# A nanobody against a charged helix and tail

A small nonpolar patch surrounded by charges of both signs poses an awkward problem: a binder must cover the patch without stranding the charges that it buries along the way. Such a site, formed by a helix, a strand and nearby loops, was the subject here. The target was a nucleotidyltransferase domain-containing protein from Chloroflexota, possibly a single domain of it. All structures and outcomes were model predictions, and experiments might show otherwise.

Target sequence: MPNQTVQQAIQMMVERLVARFDPEQIILFGSQARESANPASDVDLLVIMPFSGSKRAKQLEMRVALRDITIPKDIILATPDEVTRRRDIVGTIIRPALREGKVLYARSPE

Starting nanobody sequence: DVQLQASGGGSVQAGGSLRLSCVASQNILNFPVLGWYRQVPGSQRERVALIFRSSIGYAGSVEGRFTISRDNAKNSIYLQMNNLKPEDSAVYYCRAGNSNNYWGQGTQVTVSS

Predicted starting complex, target first:
Amino acid sequence: MPNQTVQQAIQMMVERLVARFDPEQIILFGSQARESANPASDVDLLVIMPFSGSKRAKQLEMRVALRDITIPKDIILATPDEVTRRRDIVGTIIRPALREGKVLYARSPE
Amino acid sequence: DVQLQASGGGSVQAGGSLRLSCVASQNILNFPVLGWYRQVPGSQRERVALIFRSSIGYAGSVEGRFTISRDNAKNSIYLQMNNLKPEDSAVYYCRAGNSNNYWGQGTQVTVSS
């Protein structure tokens, strides 16, 4: 039960992001995706969805939506096209997120 | 093999209210995703309201005016639409999702100024 606080916060973040933004996928990456993570580590989420307009504005909307969830977190937004272009490019955030990350949510195929 | 039957659309004056209903042919507890979407001709279908497990979200343009809810005993989801505006005019579709997505047939909402 004591170790559930970070897991509960991650679940709450995923559920809220899905309900509010209807993304295609959410992937946990970085140190929290590894079993060696400590409680002080940031929760790094890659959110994959199409969007129009500013990526920065959409990321801000997501951070504001999660503001009451107090764990340290970082939200990275990418379009499916960006994921396709960058998935094999060394040095991007997207490549290690796809190779080493944990898929927390994937939308059903249409 | 999953069927969704949407109803409750119609014509109203601006400022009016409508309640949309969607009845599923299966237990709606089988679907972690339940929602309402809308589409005007020539545009993509857009999310209006979505329930994912315990969380509810709305499009910004309807927040505070629309309420999604469900009745598990009746296998139904609802959209209460208050303070309707002409820009809310669209065909409204319900959605239920698990490993597949299922869509209702749509119900027309028309709001006159």
């Amino acid at each position: 039960m004591p170790n559930q606080t970070v897991q509960q916060a991650i679940q709450m973040m995923v559920e809220r992001l899905v309900a509010r933004f209807d993304p295609e996928q959410i992937i946990l990456f970085g140190s929290q995706a590894r079993e060696s993570a400590n409680p002080a580590s940031d929760v790094d989420l890659l959110v994959i969805m199409p969007f129009s307009g500013s990526k920065r504005a959409k990321q801000l909307e997501m951070r504001v939506a999660l503001r009451d969830i107090t764990i340290p977190k970082d939200i990275i937004l990418a379009t499916p096209d960006e994921v396709t272009r960058r998935r094999d490019i060394v040095g991007t955030i997207i490549r290690p997120a796809l190779r080493e990350g944990k898929v927390l949510y994937a939308r059903s195929p249409e | 093999d999953v069927q969704l039957q949407a109803s409750g659309g119609g014509s109203v004056q601006a400022g009016g209210s409508l309640r949309l209903s969607c009845v599923a042919s299966q237990n709606i507890l089988n679907f972690p995703v339940l929602g309402w979407y809308r589409q005007v001709p020539g545009s993509q279908r857009e999310r209006v309201a979505l329930i994912f497990r315990s969380s509810i979200g709305y499009a910004g343009s309807v927040e505070g005016r629309f309420t999604i809810s469900r009745d598990n005993a009746k296998n139904s989801i609802y959209l209460q639409m208050n303070n309707l505006k002409p820009e809310d005019s669209a065909v409204y579709y319900c959605r239920a999702g698990n490993s597949n997505n299922y869509w209702g047939q749509g119900t027309q909402v028309t709001v006159s100024s």

Residues were numbered sequentially along each chain, not by an antibody convention. Every replacement was in the binder, and each variant was built on and compared with the reference, the best design up to that point.

## The helix and the adjoining aspartate

In the starting model, the binder's CDR2 lay against the target's helix, its framework Tyr37 hydrogen-bonded to target Asp22, and its CDR3 ran along the C-terminal tail.

The first variant combined serine 55 to leucine with arginine 95 to lysine. Predicted affinity fell sharply, and the model could not place the binder reliably. Ser55, in CDR2, had rested against target Glu15, while Arg95, in CDR3, had formed a salt bridge with target Asp22. Leucine brought nonpolar bulk, and lysine kept the charge without arginine's planar array of hydrogen-bond donors. Either could have been responsible.

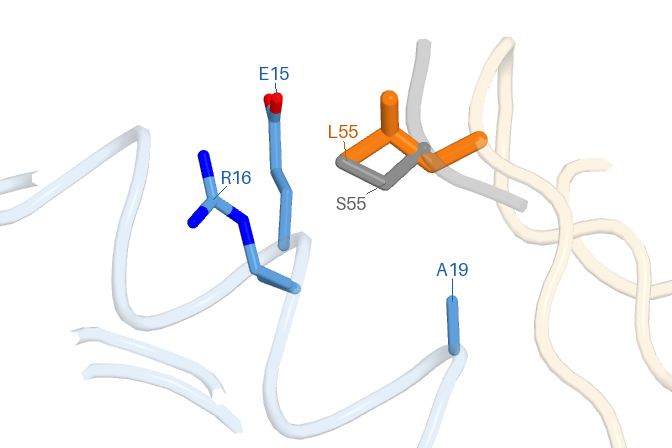
Serine 55 to leucine, with the old side chain in gray, the new one in orange, and target Glu15, Arg16 and Ala19 in blue. The close-ups each come from a single predicted structure, whose polar contacts are dashed; some don't hold up in repeat predictions, and the text doesn't count them.

Arginine 95 to isoleucine, made alone, was predicted to be very harmful and also left the binding mode unresolved. It removed a like charge from near target Arg107, but sacrificed the salt bridge to Asp22, which probably mattered more.

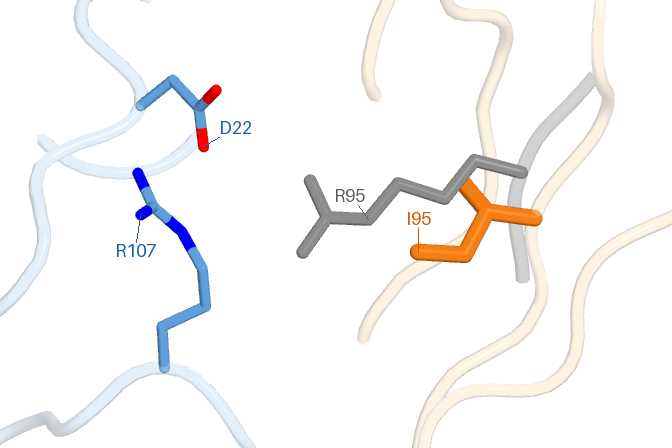
Arginine 95 to isoleucine, beside target Asp22 and Arg107.

With leucine 50 to phenylalanine, computed binding went down steeply. This CDR2 leucine had packed against target Ala19 and Asp22. No dependable complex emerged for the variant, suggesting that the space was too tight for a rigid ring.

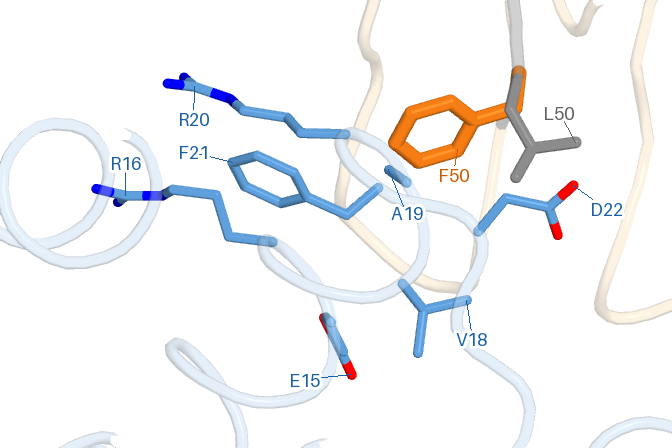
Leucine 50 to phenylalanine, overlaid on the earlier pose near target Val18, Ala19 and Asp22.

## The nonpolar patch and its charged edge

A variant pairing leucine 29 to serine with phenylalanine 52 to tyrosine outperformed the start in silico and became the reference. Position 29, in CDR1, made no consistent target contact before or after. Tyr52, in CDR2, covered the same target residues as phenylalanine had: Glu15, Val18, Ala19 and Tyr105. Its hydroxyl may have suited the patch's polar edge, but the contacts did not explain the gain, and neither replacement was tested alone.

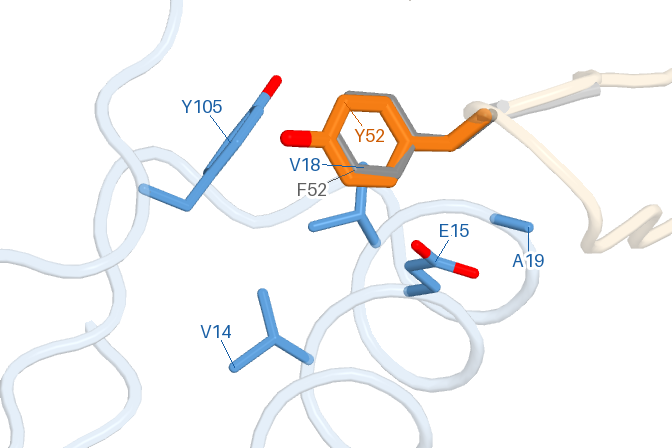
Phenylalanine 52 to tyrosine, among target Glu15, Val18, Ala19 and Tyr105.

Tyrosine 52 to leucine, together with asparagine 98 to leucine, greatly decreased predicted affinity and yielded no trustworthy pose. Leucine lacked the broad aromatic face that had covered the patch. Asn98, in CDR3, had bonded to target Ser108 through its backbone, so any effect there might have come through loop shape. The two effects could not be separated.

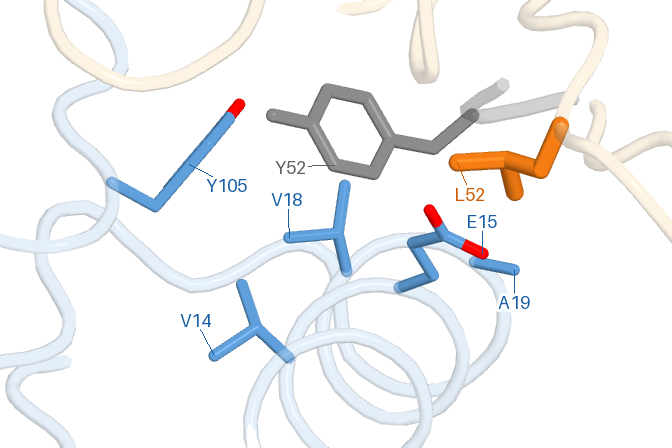
Tyrosine 52 to leucine, near target Glu15, Val18, Ala19 and Tyr105.

Arginine 95 to glutamate underperformed by a wide margin in silico. The binder adopted another pose, in which Glu95 had no lasting target contact. An acid might have complemented target Arg107, but in the original pose it would have faced Asp22, presumably turning attraction into repulsion.

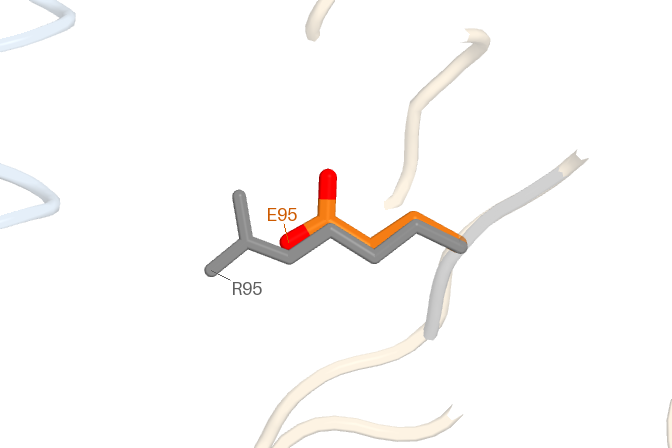
Arginine 95 to glutamate, with the old binder overlaid on the new pose and no target residue near enough to draw.

## The helix rim and the C-terminal tail

Predicted affinity decreased when serine 55 to methionine accompanied serine 99 to histidine. Met55 kept the contact with target Glu15 and also reached Arg16. In CDR3, His99 only grazed target Ser108 and Pro109, whereas serine had made a backbone hydrogen bond to Ser108. Either that loss or a nonpolar chain among charges might have been the cost.

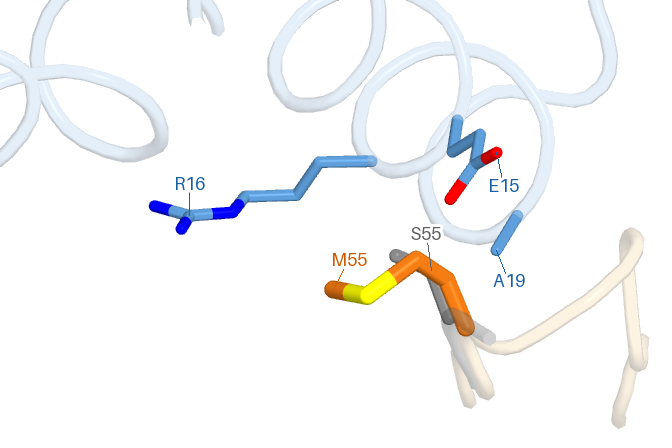
Serine 55 to methionine, beside target Glu15, Arg16 and Ala19.

Asparagine 100 to arginine was predicted to be helpful and was carried forward. The asparagine, in CDR3, had brushed target Ser108, and arginine extended this faint contact to Pro109. The binder's Ser99 lost its backbone bond to Ser108, so that bond was evidently dispensable. A positive charge may have suited the tail's acidic end, although no salt bridge appeared and the contacts left the gain unexplained.

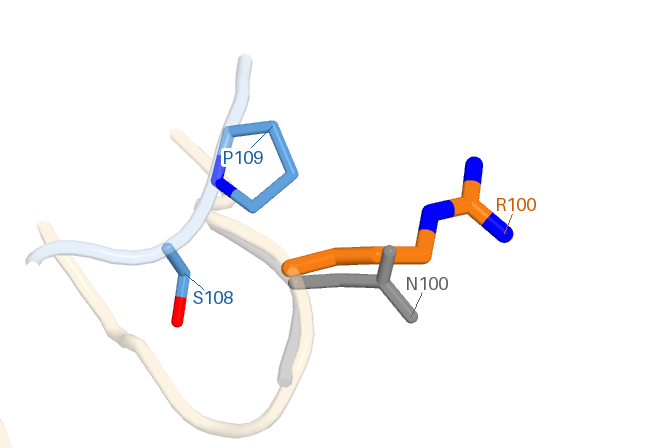
Asparagine 100 to arginine, beside target Ser108 and Pro109.

The next variant joined glycine 57 to tyrosine with arginine 100 to lysine. Computed binding went far down, with no reliable arrangement of the complex. Gly57, in CDR2, had lain just within reach of target Ala19 and Arg20, where a ring might well have clashed. Lysine preserved the charge at a peripheral position and seemed the less likely cause, though this pairing could not establish that.

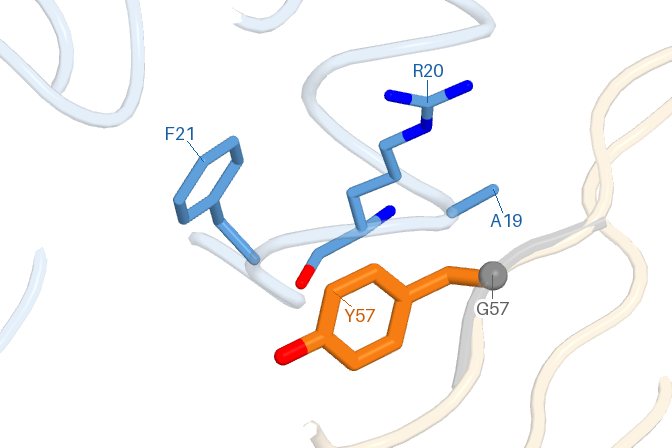
Glycine 57 to tyrosine, overlaid on the earlier pose near target Ala19, Arg20 and Phe21.

Asparagine 101 to threonine raised predicted affinity, giving a new reference. Like the asparagine before it, this CDR3 threonine hydrogen-bonded to the backbone of target Ser108 and paired backbone to backbone with Pro109. It also packed against target Glu110, as the binder's framework Trp103 now did. Threonine's branched side chain favors an extended backbone and may have seated the loop more closely along the tail.

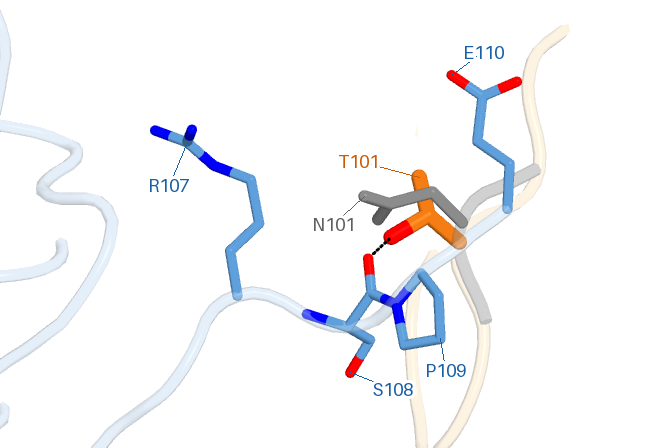
Asparagine 101 to threonine, alongside the target's tail from Arg107 to Glu110.

Glycine 57 to alanine lowered predicted affinity substantially. The new methyl group packed against target Ala19 and Arg20, and the binder's Ser99 regained its bond to Ser108. However, Asn98 lost its own bond to Ser108, and Thr101 lost both its backbone pairing with Pro109 and its packing on Glu110. Even one added carbon at the helix seemed to shift the binder enough to loosen its hold on the tail.

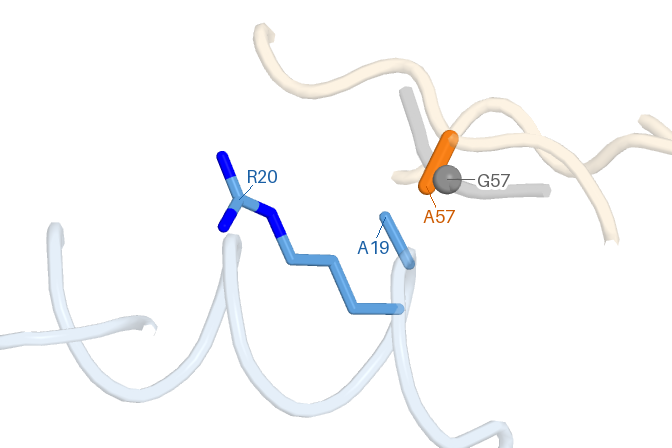
Glycine 57 to alanine, beside target Ala19 and Arg20.

Serine 99 to alanine with threonine 101 to glycine was predicted to be strongly harmful. Ala99 remained peripheral, skimming target Ala106, Arg107 and Ser108, while Gly101 kept none of threonine's steady contacts. The binder's Arg100 now packed on Ser108, but Asn98 lost its bond there, and Trp103 lost its hydrogen bond and packing with Glu110. Glycine's flexibility plausibly unsettled the loop, though alanine may have contributed.

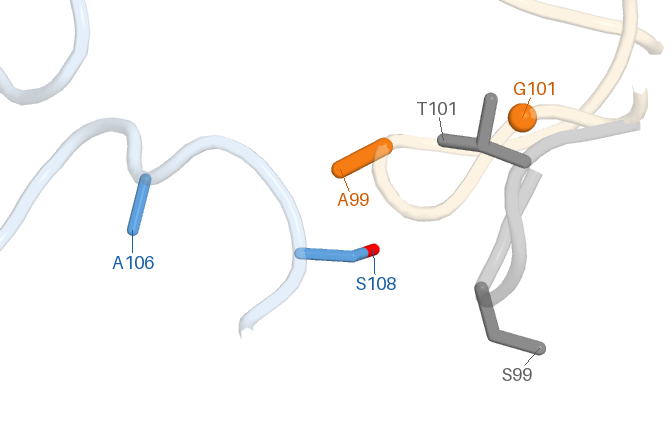
Serine 99 to alanine and threonine 101 to glycine, with the old binder overlaid on the new pose near target Ala106 and Ser108.

## CDR2 at the target's Glu15

After arginine 53 to proline, predicted affinity fell a long way and the pose became uncertain. Arg53 had packed against target Glu15. Proline removed a complementary charge and restricted the backbone next to the binder's Tyr52, and either could have weakened the fit.

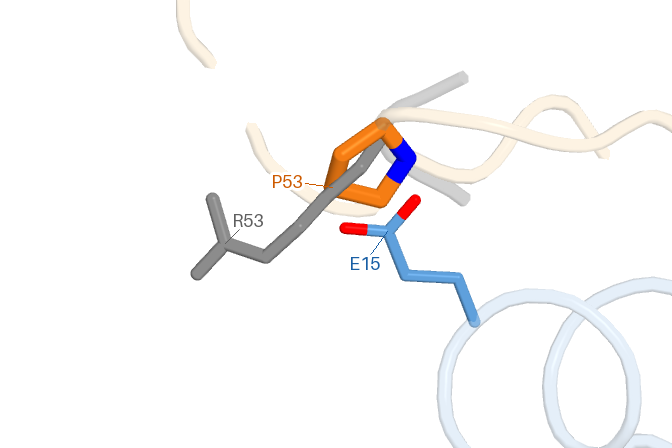
Arginine 53 to proline, overlaid on the earlier pose near target Glu15.

A variant carrying serine 55 to glycine and serine 99 to alanine underperformed severely in silico, without a convincing complex. Ser55 had packed on target Glu15, whereas Ser99 had only skirted Ser108 and Pro109. Lost packing or a looser CDR2 was a possible cause, but Ala99 had now appeared in two large declines and could not be dismissed.

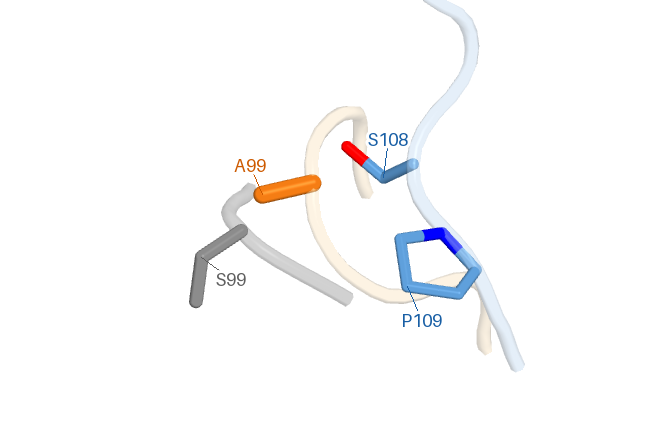
Serine 99 to alanine, overlaid on the earlier pose near target Ser108 and Pro109.

With serine 55 to proline alone, computed binding went down. Proline kept the contact with target Glu15 and added Arg16 and Ala19, but the binder's neighboring Ser54 lost its hydrogen bond to Glu15. The extra packing apparently did not repay that loss.

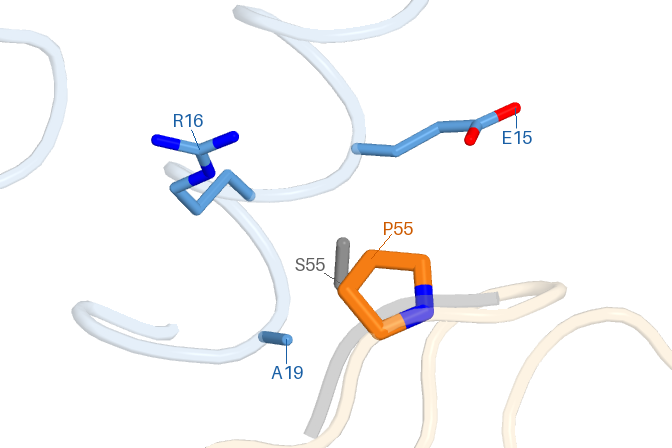
Serine 55 to proline, beside target Glu15, Arg16 and Ala19.

Arginine 53 to glutamate caused a large decrease in predicted affinity. Glu53 still packed against target Glu15, so two acids now stood together. Repulsion was the likely explanation, consistent with proline having also removed the positive charge.

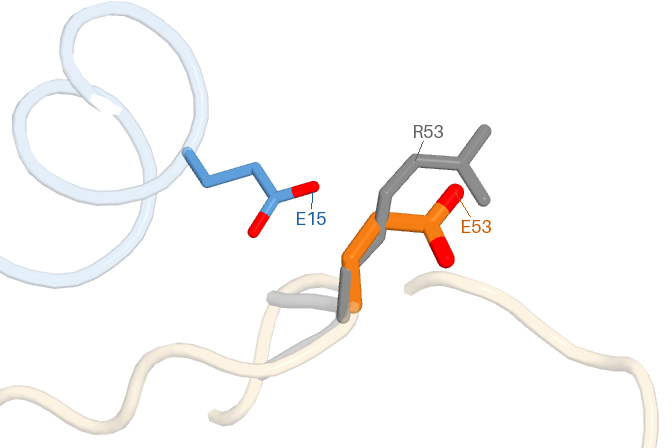
Arginine 53 to glutamate, beside target Glu15.

## The interface as a whole

The best design carried leucine 29 to serine, phenylalanine 52 to tyrosine, asparagine 100 to arginine and asparagine 101 to threonine. It far outperformed the start in silico, and its interface was modelled with confidence.

Final nanobody sequence: DVQLQASGGGSVQAGGSLRLSCVASQNISNFPVLGWYRQVPGSQRERVALIYRSSIGYAGSVEGRFTISRDNAKNSIYLQMNNLKPEDSAVYYCRAGNSRTYWGQGTQVTVSS

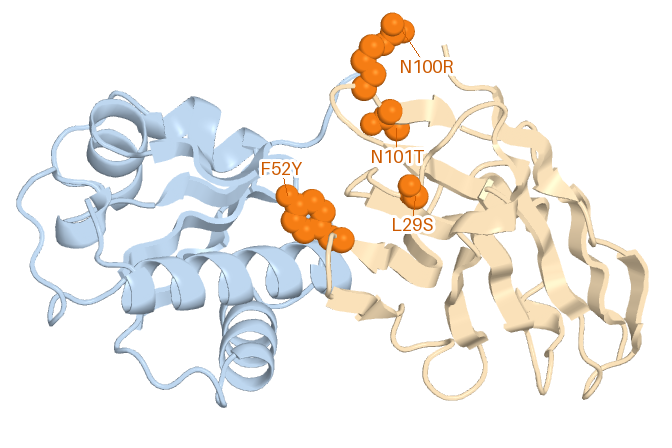
The final complex, with the target in pale blue, the binder in pale orange and the side chains that differ from the start as orange spheres.

At the target's helix, the predictions favored leucine over a ring at binder position 50, an aromatic residue at 52 over Val18, Ala19 and Tyr105, and glycine at 57. Around target Glu15, they favored arginine at 53, with Ser54 supplying a hydrogen bond and serine retained at 55. Target Asp22 was best met by Arg95, supported by Tyr37, while Arg47 bonded to the backbone of target Arg20; these two framework residues were never varied. Along the target's tail, the preferred arrangement had arginine at 100, Asn98 and Thr101 making hydrogen bonds, and Trp103 against Glu110.

The predictions argued against acids facing Glu15 or Asp22, against added bulk at 50 or 57, and against gaining local packing at the expense of hydrogen bonds elsewhere in the interface.